# Tuning an antibody against a four helix bundle protein

The target is a four helix bundle protein from Gemmatimonadota, or possibly one domain of it: MKPHERFVAWQQCHRLTLLTYQLTQAFPKSELYGITSQMRRSAYSAAANIVEGCAKRGASEFRRFLDISLGSLAELSYFALLARDLKFLSHDAWLEFERVHEVAGKTTMGLHRAMARRAARGPQTFKPPNRQTA

The starting antibody Fv, with heavy (HC) and light (LC) chains each numbered sequentially: VH: QVQLQESGPGLVKPSQTLSLTCSFSGFSLSERGMGVGWIRQPSGKGLEWLAHISWDDKKNYNPSLKSRLTISKDTSKNQVSLKITSVTAADTAVYFCARLIGNNSSLYSWGQGTLVTVSS VL: DIQMTQSTSSLSASVGDRVTITCRASQSIGYKLNWYQQKPGKAVKLLIYWTLIVYSGVPSRFSGSGSGTDYTLTISSLQQEDFATYFCQQSYGTSSTFGQGTKLEIK

Predicted starting complex, target first:
């Protein structure tokens, strides 16, 4: 099991990424390099930054990557709203997306807070990335 | 909210054409990404996917039954129809329609089903 | 044609147990695996789609996992209302197929 796989935040961001790919499959082909590309990039960026952050040394560095993940999640929420208002997403599909997005956001923020607390305690209390538990 | 209701003849004689209608509410096939599929279940047996039709009129059929199946939609009436030609006793089943979202065959909401019996 | 196999046709377990139901595809299906619950006299319900995504209104005790050809539905603490038949379905190919079902019986 890879180090990032034990984090609920990553699990939820990965689920959100899969949902984003499923829903954007129905978007107009003219948007392939427009909103489709932007939504998919925002989604996998949220998950990928958790992966990169947990491979770094130290809680402070991990927290910086979690900031990037949180920014990507915010950007993704905007694109989902835009897609709904342009009628690329039905209202029902947008509600399902928002439910999954909310859980991903809450768990990522929780992990960010945990890393902020660990960073305040000092570097000697933080082990290198080859961790096997959450 | 989202509701689907199957209607059909109940009883059909062998060699005839079976016609089924799915009437639905709470979504429209004018909305991008929406679709409707048909599934059947013979008594005491598993589920068999038959066909689906998407908002953009893309159709997919179970290849073992494709020569006998026709799916169509009437977007203004919120209806999807399925026809199965040359029926036999093997076509006796409960028939379900279900809503799809996206291009996949994930079946988000199902009707209650309608029994069709093929009997002479 | 992608065949879906649920090797266990019937399972017995007690309320509170952790239950796993497995599903194998005849080829890799790229996470496009769904789980459904069927109870007698009730509409079929979607539980999980694309292997991991728990559908709206489904209790959190339901989860999915797997990749490639091997997929699992897990109920973390079995409840009385979970007595039902469970089907997997692949949505990878142009035609979809279901597993034959696993009936979950409560001891």
């Amino acid at each position: 099991m890879k180090p990032h796989e034990r984090f609920v935040a990553w699990q939820q961001c990965h689920r959100l990424t899969l949902l984003t790919y499923q829903l954007t499959q129905a978007f107009p082909k003219s948007e392939l390099y427009g909103i489709t590309s932007q939504m998919r990039r925002s989604a996998y960026s949220a998950a990928a930054n958790i992966v990169e952050g947990c491979a770094k040394r130290g809680a402070s560095e991990f927290r910086r990557f979690l900031d990037i993940s949180l920014g990507s999640l915010a950007e993704l929420s905007y694109f989902a709203l835009l897609a709904r208002d342009l009628k690329f997403l039905s209202h029902d599909a947008w509600l399902e997306f928002e439910r999954v997005h909310e859980v991903a956001g809450k768990t990522t923020m929780g992990l960010h807070r945990a890393m902020a607390r660990r960073a305040a305690r000092g570097p000697q209390t933080f082990k290198p990335p080859n961790r096997q538990t959450a | 909210q989202v509701q689907l209701q199957e209607s059909g003849p109940g009883l059909v004689k062998p060699s005839q054409t079976l016609s089924l209608t799915c009437s639905f509410s709470g979504f429209s096939l004018s909305e991008r990404g929406m679709g409707v599929g048909w599934i059947r279940q013979p008594s005491g047996k598993g589920l068999e996917w038959l066909a689906h039709i998407s908002w953009d009129d893309k159709k997919n059929y179970n290849p073992s039954l494709k020569s006998r199946l026709t799916i169509s939609k009437d977007t203004s009436k919120n209806q999807v129809s399925l026809k199965i030609t040359s029926v036999t006793a093997a076509d006796t089943a409960v028939y379900f329609c279900a809503r799809l979202i996206g291009n996949n065959s994930s079946l988000y909401s199902w009707g209650q089903g309608t029994l069709v019996t093929v009997s002479s | 044609d992608i065949q879906m196999t649920q090797s266990t046709s019937s399972l017995s377990a007690s309320v509170g147990d952790r239950v796993t139901i497995t599903c194998r595809a005849s080829q890799s299906i790229g996470y496009k695996l769904n789980w459904y619950q069927q109870k007698p006299g009730k509409a079929v319900k979607l539980l999980i789609y694309w292997t991991l995504i728990v559908y709206s209104g489904v209790p959190s005790r339901f989860s999915g996992s797997g990749s490639g050809t091997d997929y699992t539905l897990t109920i973390s603490s079995l409840q009385q209302e979970d007595f039902a038949t469970y089907f997997c379905q692949q949505s990878y190919g142009t035609s979809s197929t279901f597993g034959q079902g696993t009936k979950l019986e409560i001891k």

All structures and binding outcomes here are computed predictions, not measurements.

## HC CDR1, CDR3 and their neighbors

HC R32T is computed to be strongly unfavorable. HC Arg32 hydrogen bonds to the backbone of target Ala26 and rests against target Pro28 and Phe88. Threonine probably lacks the reach to do both jobs, and this variant has no reliable placement on the target.

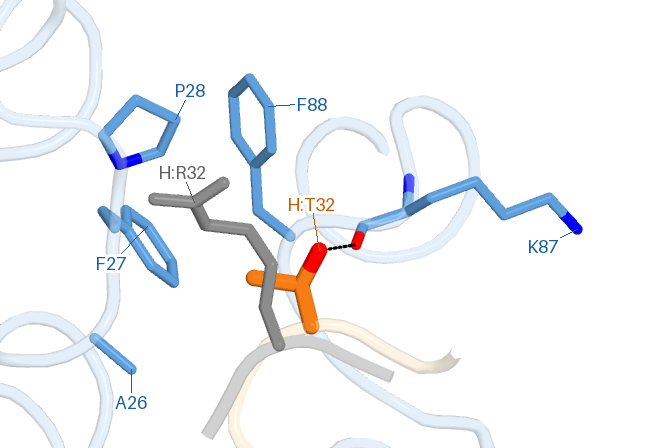
HC R32T near target Ala26, Pro28 and Phe88, with the old side chain gray, the new one orange and target residues blue. Dashes in these pictures mark polar contacts in a single prediction; the description keeps to bonds found in a majority of the models.

For HC N104F, the computed effect is highly unfavorable. HC Asn104 only grazes target Gln22 and Gln25. A bulky ring may fit poorly beside these polar side chains, though the new complex is too uncertain to confirm it.

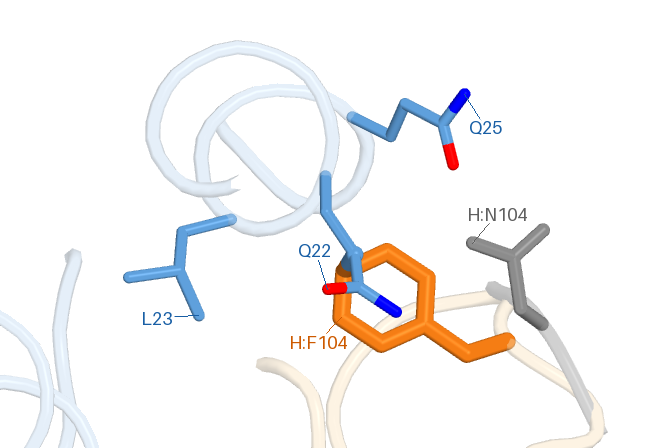
HC N104F beside target Gln22, Leu23 and Gln25.

HC M34E is computed to be very unfavorable. The methionine just brushes target Ser90, and glutamate yields no dependable pose. So slight a contact does not explain the loss.

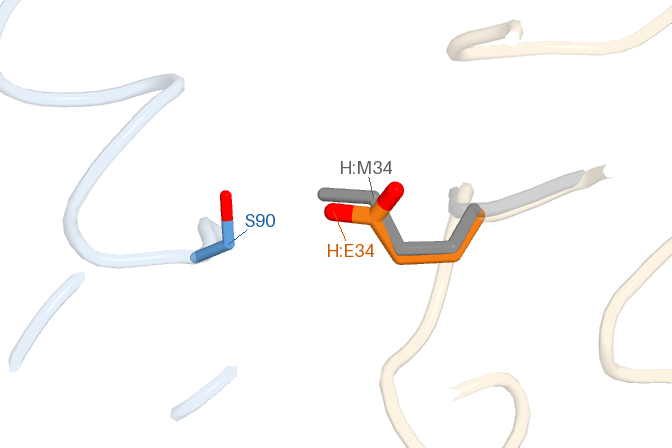
HC M34E near target Ser90, with the variant laid onto the earlier pose.

With HC R32V, the prediction is sharply unfavorable. Valine is hydrophobic, but its side chain cannot replace arginine's hydrogen bond to target Ala26. As with threonine, no clear binding mode emerges.

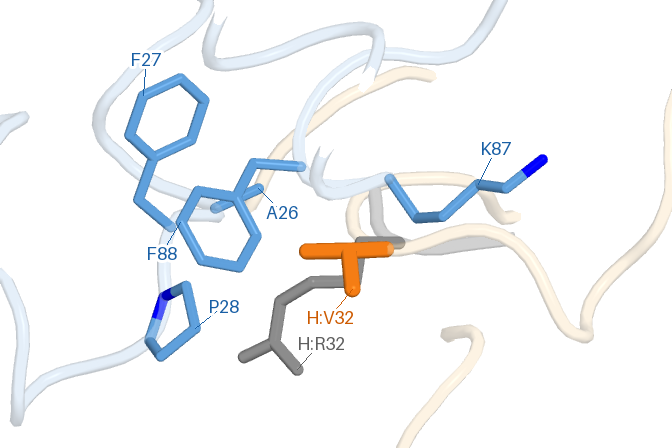
HC R32V near target Ala26, Pro28 and Phe88.

Together, HC N103V, HC S106Y and LC W50N are computed to be strongly unfavorable, leaving the pose unresolved. Originally, HC Asn103 meets target Gln25, HC Ser106 skims target Gln22, and LC Trp50 covers target Leu18, Tyr21 and Gln22. Losing that broad ring is a plausible cause, but no mutation is isolated.

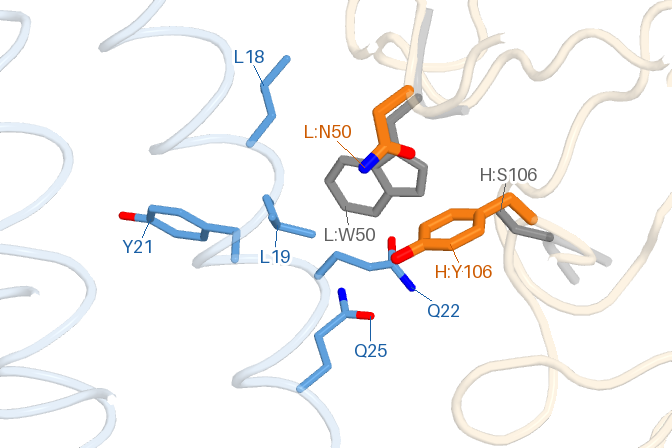
LC W50N and HC S106Y around target Leu18, Tyr21 and Gln22.

HC N104D is computed to be strongly favorable and becomes the current lead. Aspartate settles against target Gln22, which asparagine hardly reaches. Nearby, the backbones of HC Ile101 and HC Gly102 gain hydrogen bonds to target Gln22 and Gln25, respectively, and HC Asn103 meets target Ala26, while LC Tyr49 loses contact with target Gln22. Unlike phenylalanine, a small hydrogen bond acceptor seems to help seat the loop along these glutamines.

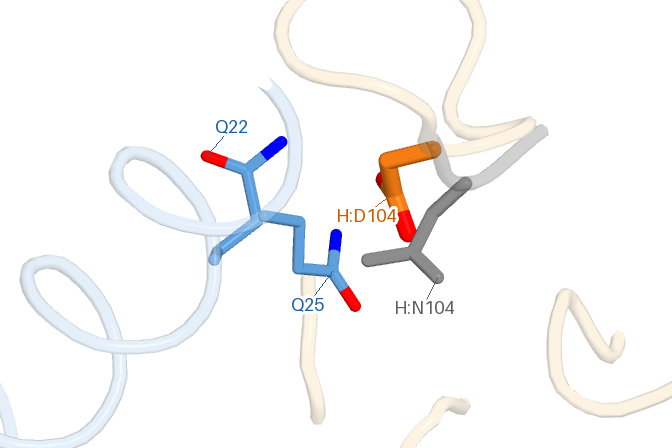
HC N104D beside target Gln22 and Gln25.

## Along the target's helices

Adding HC I101S, LC I53F and LC S56D is computed to be very unfavorable, with no trustworthy pose. In the current lead, HC Ile101 bonds through its backbone to target Gln22, LC Ile53 nestles against target Leu18 and Leu19, and LC Ser56 touches target Arg99. Phenylalanine might crowd the leucines, but the causes are entangled.

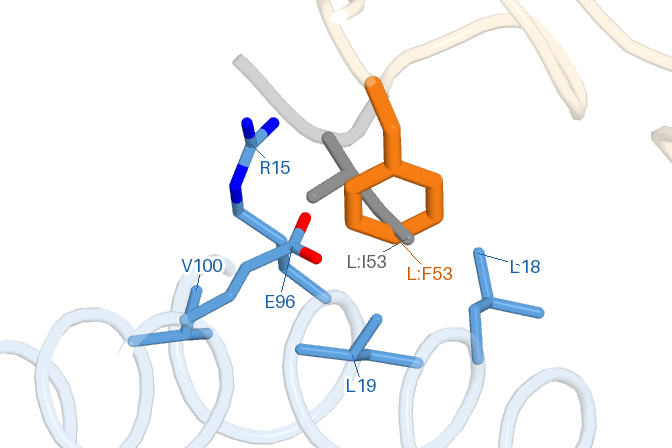
LC I53F among target Arg15, Leu18, Leu19, Glu96 and Val100.

Alone, HC I101S is computed to be roughly neutral and is not kept. The bond to target Gln22 survives, as a backbone contact can, although HC Arg99 loses its salt bridge to target Asp92. The preceding loss therefore probably involves one or both LC mutations.

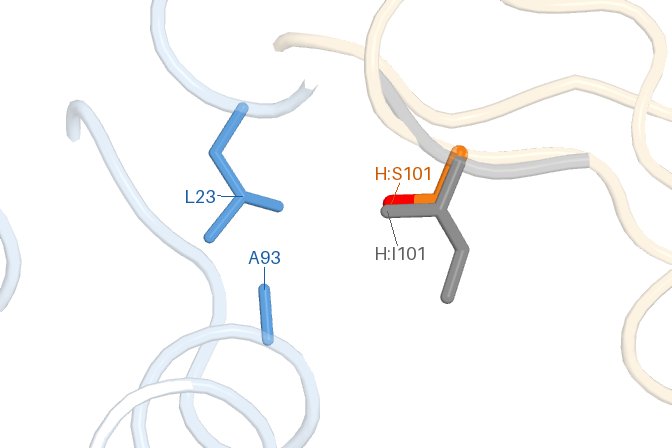
HC I101S near target Leu23 and Ala93.

The variant with LC Y49W, V54D and Y55D has a strongly unfavorable computed outcome and an uncertain placement. LC Tyr49 normally contacts target Leu19 and hydrogen bonds to target Glu96, LC Tyr55 lies against that glutamate, and the LC Val54 backbone bonds to target Arg99. Losing the tyrosine's hydrogen bond and placing acids near the glutamate could both hurt.

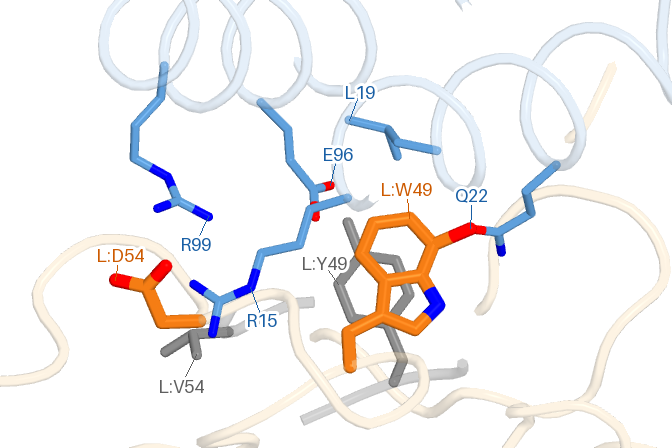
LC Y49W and V54D near target Leu19, Glu96 and Arg99.

Combining HC G33L, LC Y31L and LC S56D is computed to be highly unfavorable. HC Gly33 and LC Tyr31 make only glancing contact with target Ala26 and Leu18, respectively, while LC Ser56 meets target Arg99. Leucine may not fit where glycine sits, but without a credible pose the cause stays open.

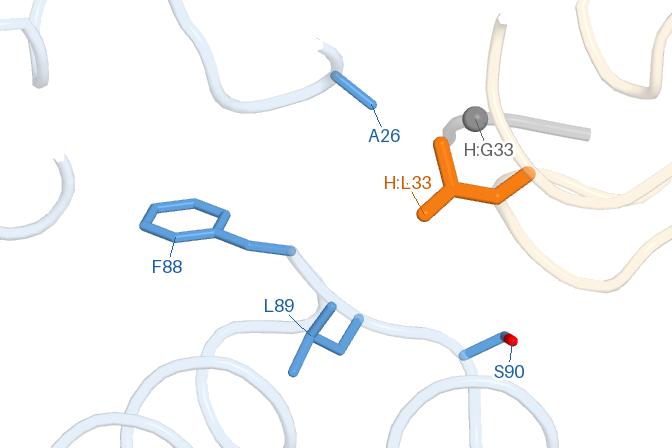
HC G33L near target Ala26, Phe88, Leu89 and Ser90.

For HC E31A, HC D104L and LC Y49H, the computed result is very unfavorable. LC His49 hydrogen bonds to target Gln22 and Glu96, whereas HC Ala31, replacing a glutamate that grazes target Ser90, makes no lasting contact. HC Leu104 lets go of target Gln22, and the loop's backbone bonds to target Gln22 and Gln25 vanish, despite some new packing elsewhere. This looks like a reversal of the gains from HC N104D, though the other mutations may contribute.

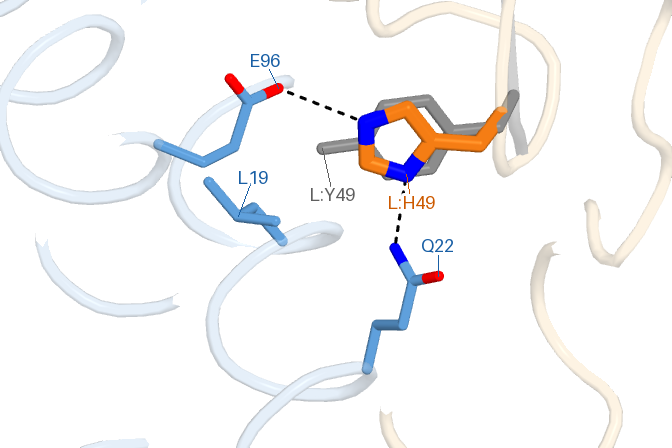
LC Y49H beside target Leu19, Gln22 and Glu96.

HC G102I comes out about neutral in the prediction, so the current lead stands. Isoleucine reaches target Leu19 and Leu23, and its backbone bond moves from target Gln25 to Gln22. Neighbors gain contacts too, but HC Ile101 loses its backbone bond, and HC Arg32 and HC Asn103 stop packing against target Ala26. The gains and losses apparently cancel.

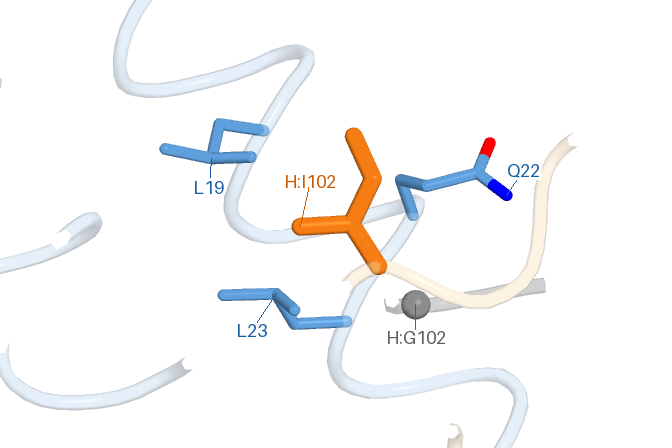
HC G102I near target Leu19, Gln22 and Leu23, with the old binder laid onto the new pose.

## The target's loops and the nearby acidic patch

HC R32D is computed to be strongly unfavorable, and the binding mode becomes unclear. Aspartate cannot donate arginine's hydrogen bond to the target Ala26 backbone, and its short, charged side chain probably suits target Pro28 and Phe88 poorly.

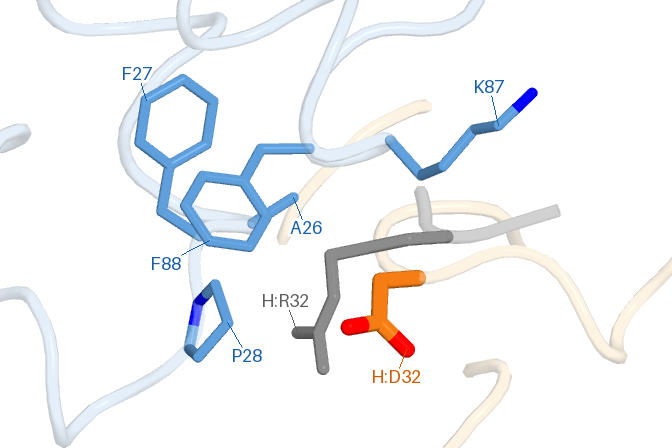
HC R32D near target Ala26, Pro28 and Phe88.

The combination of HC M34E, K58E and I101M is computed to be favorable, and all three join HC N104D in the current lead. HC Glu34 hydrogen bonds to target Ser90, whose hydroxyl is a natural partner for a carboxylate. HC Met101 gives up the backbone bond to target Gln22 and lays its flexible side chain against target Asp92 and Ala93, while HC position 58 makes no stable contact before or after.

Elsewhere, HC Asp104 gains a hydrogen bond to target Gln22, and HC Gly102 loses its bond to target Gln25. Since HC M34E alone is very unfavorable in the starting design's prediction, its effect seems to depend on the accompanying mutations or on HC Asp104.

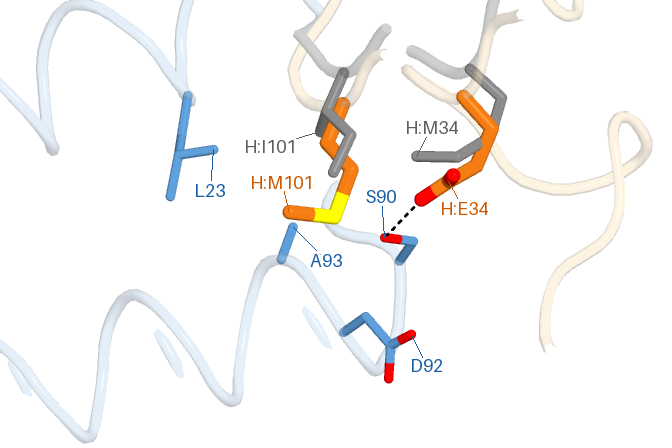
HC I101M and M34E near target Leu23, Ser90, Asp92 and Ala93.

HC R32G, HC N103I and LC L52Y are jointly computed to be highly unfavorable. HC Gly32 forms a backbone bond with target Lys87 but loses arginine's hold on target Ala26, Pro28 and Phe88. HC Ile103 adds contact with target Gln25. LC Tyr52 still touches target Arg15, but lacks leucine's backbone bond to it and contact with target Leu18. Losses on either chain could be responsible.

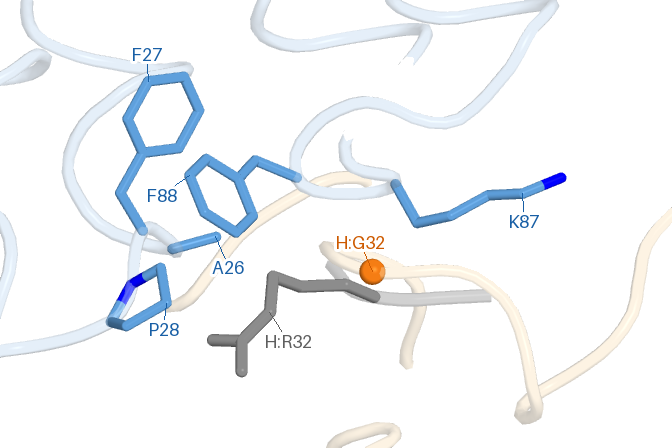
HC R32G near target Ala26, Pro28, Lys87 and Phe88.

The computed effect of LC Y55E is strongly unfavorable. A ring resting against target Glu96 gives way to a like charge, so repulsion is the likely cause. The disturbance reaches the HC, which loses packing against target Ser90 and Asp92.

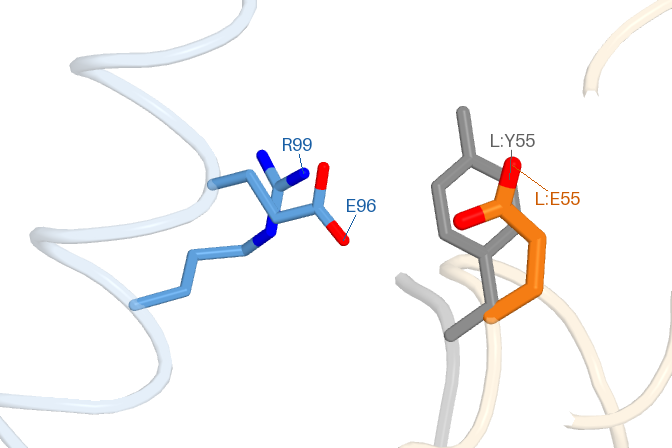
LC Y55E beside target Glu96 and Arg99.

A variant carrying HC R32T, HC E58K and LC Y31T is computed to be unfavorable. HC Thr32 still touches target Ala26 and Phe88, but lacks the hydrogen bond and the contact with target Pro28. HC Lys58 has no steady partner on the target. LC Thr31 stays on target Leu18, yet LC Leu52 and LC Ile53 slip off it, and LC Trp50 leaves target Tyr21. Both patches appear to loosen, so no single mutation can be blamed.

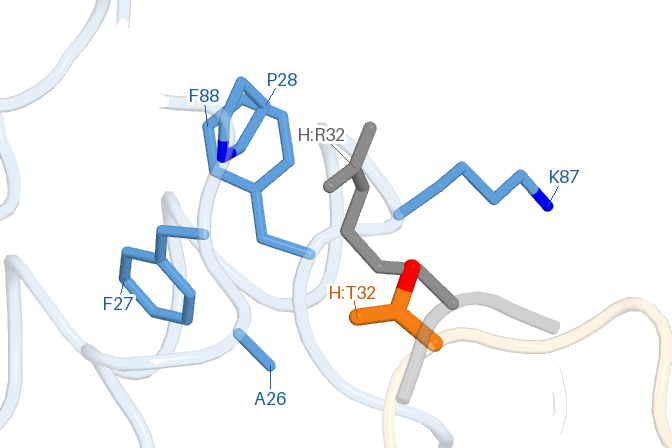
HC R32T near target Ala26, Pro28 and Phe88.

## The whole interface

The best design overall carries HC M34E, K58E, I101M and N104D, and is computed to be far more favorable than the start, with a confidently predicted interface: VH: QVQLQESGPGLVKPSQTLSLTCSFSGFSLSERGEGVGWIRQPSGKGLEWLAHISWDDEKNYNPSLKSRLTISKDTSKNQVSLKITSVTAADTAVYFCARLMGNDSSLYSWGQGTLVTVSS VL: DIQMTQSTSSLSASVGDRVTITCRASQSIGYKLNWYQQKPGKAVKLLIYWTLIVYSGVPSRFSGSGSGTDYTLTISSLQQEDFATYFCQQSYGTSSTFGQGTKLEIK

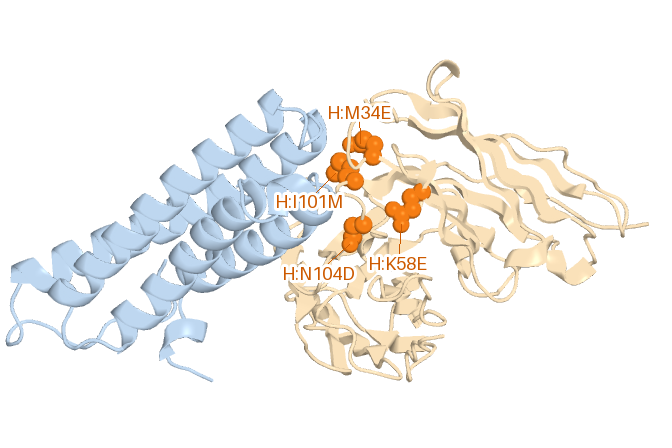
The final complex, with the target pale blue, the binder pale orange and side chains that differ from the start as orange spheres.

On the HC, the predictions favor arginine at 32, long enough to bond to the target Ala26 backbone while covering target Pro28 and Phe88. They also favor a small acid at HC 104, facing target Gln22 alongside HC Tyr108. In that setting, HC Glu34 at target Ser90 and HC Met101 at target Asp92 and Ala93 are favored as part of a group with HC Glu58, while HC Arg99 supplies a salt bridge to target Asp92.

On the LC, the favored design keeps hydrophobic Trp50, Leu52 and Ile53 around target Leu18, and tyrosines at 49 and 55 against target Glu96, although most of this evidence comes from combined mutations. The predictions argue against shortening HC Arg32, putting a large hydrophobic side chain at HC 104, or bringing a negative charge close to target Glu96.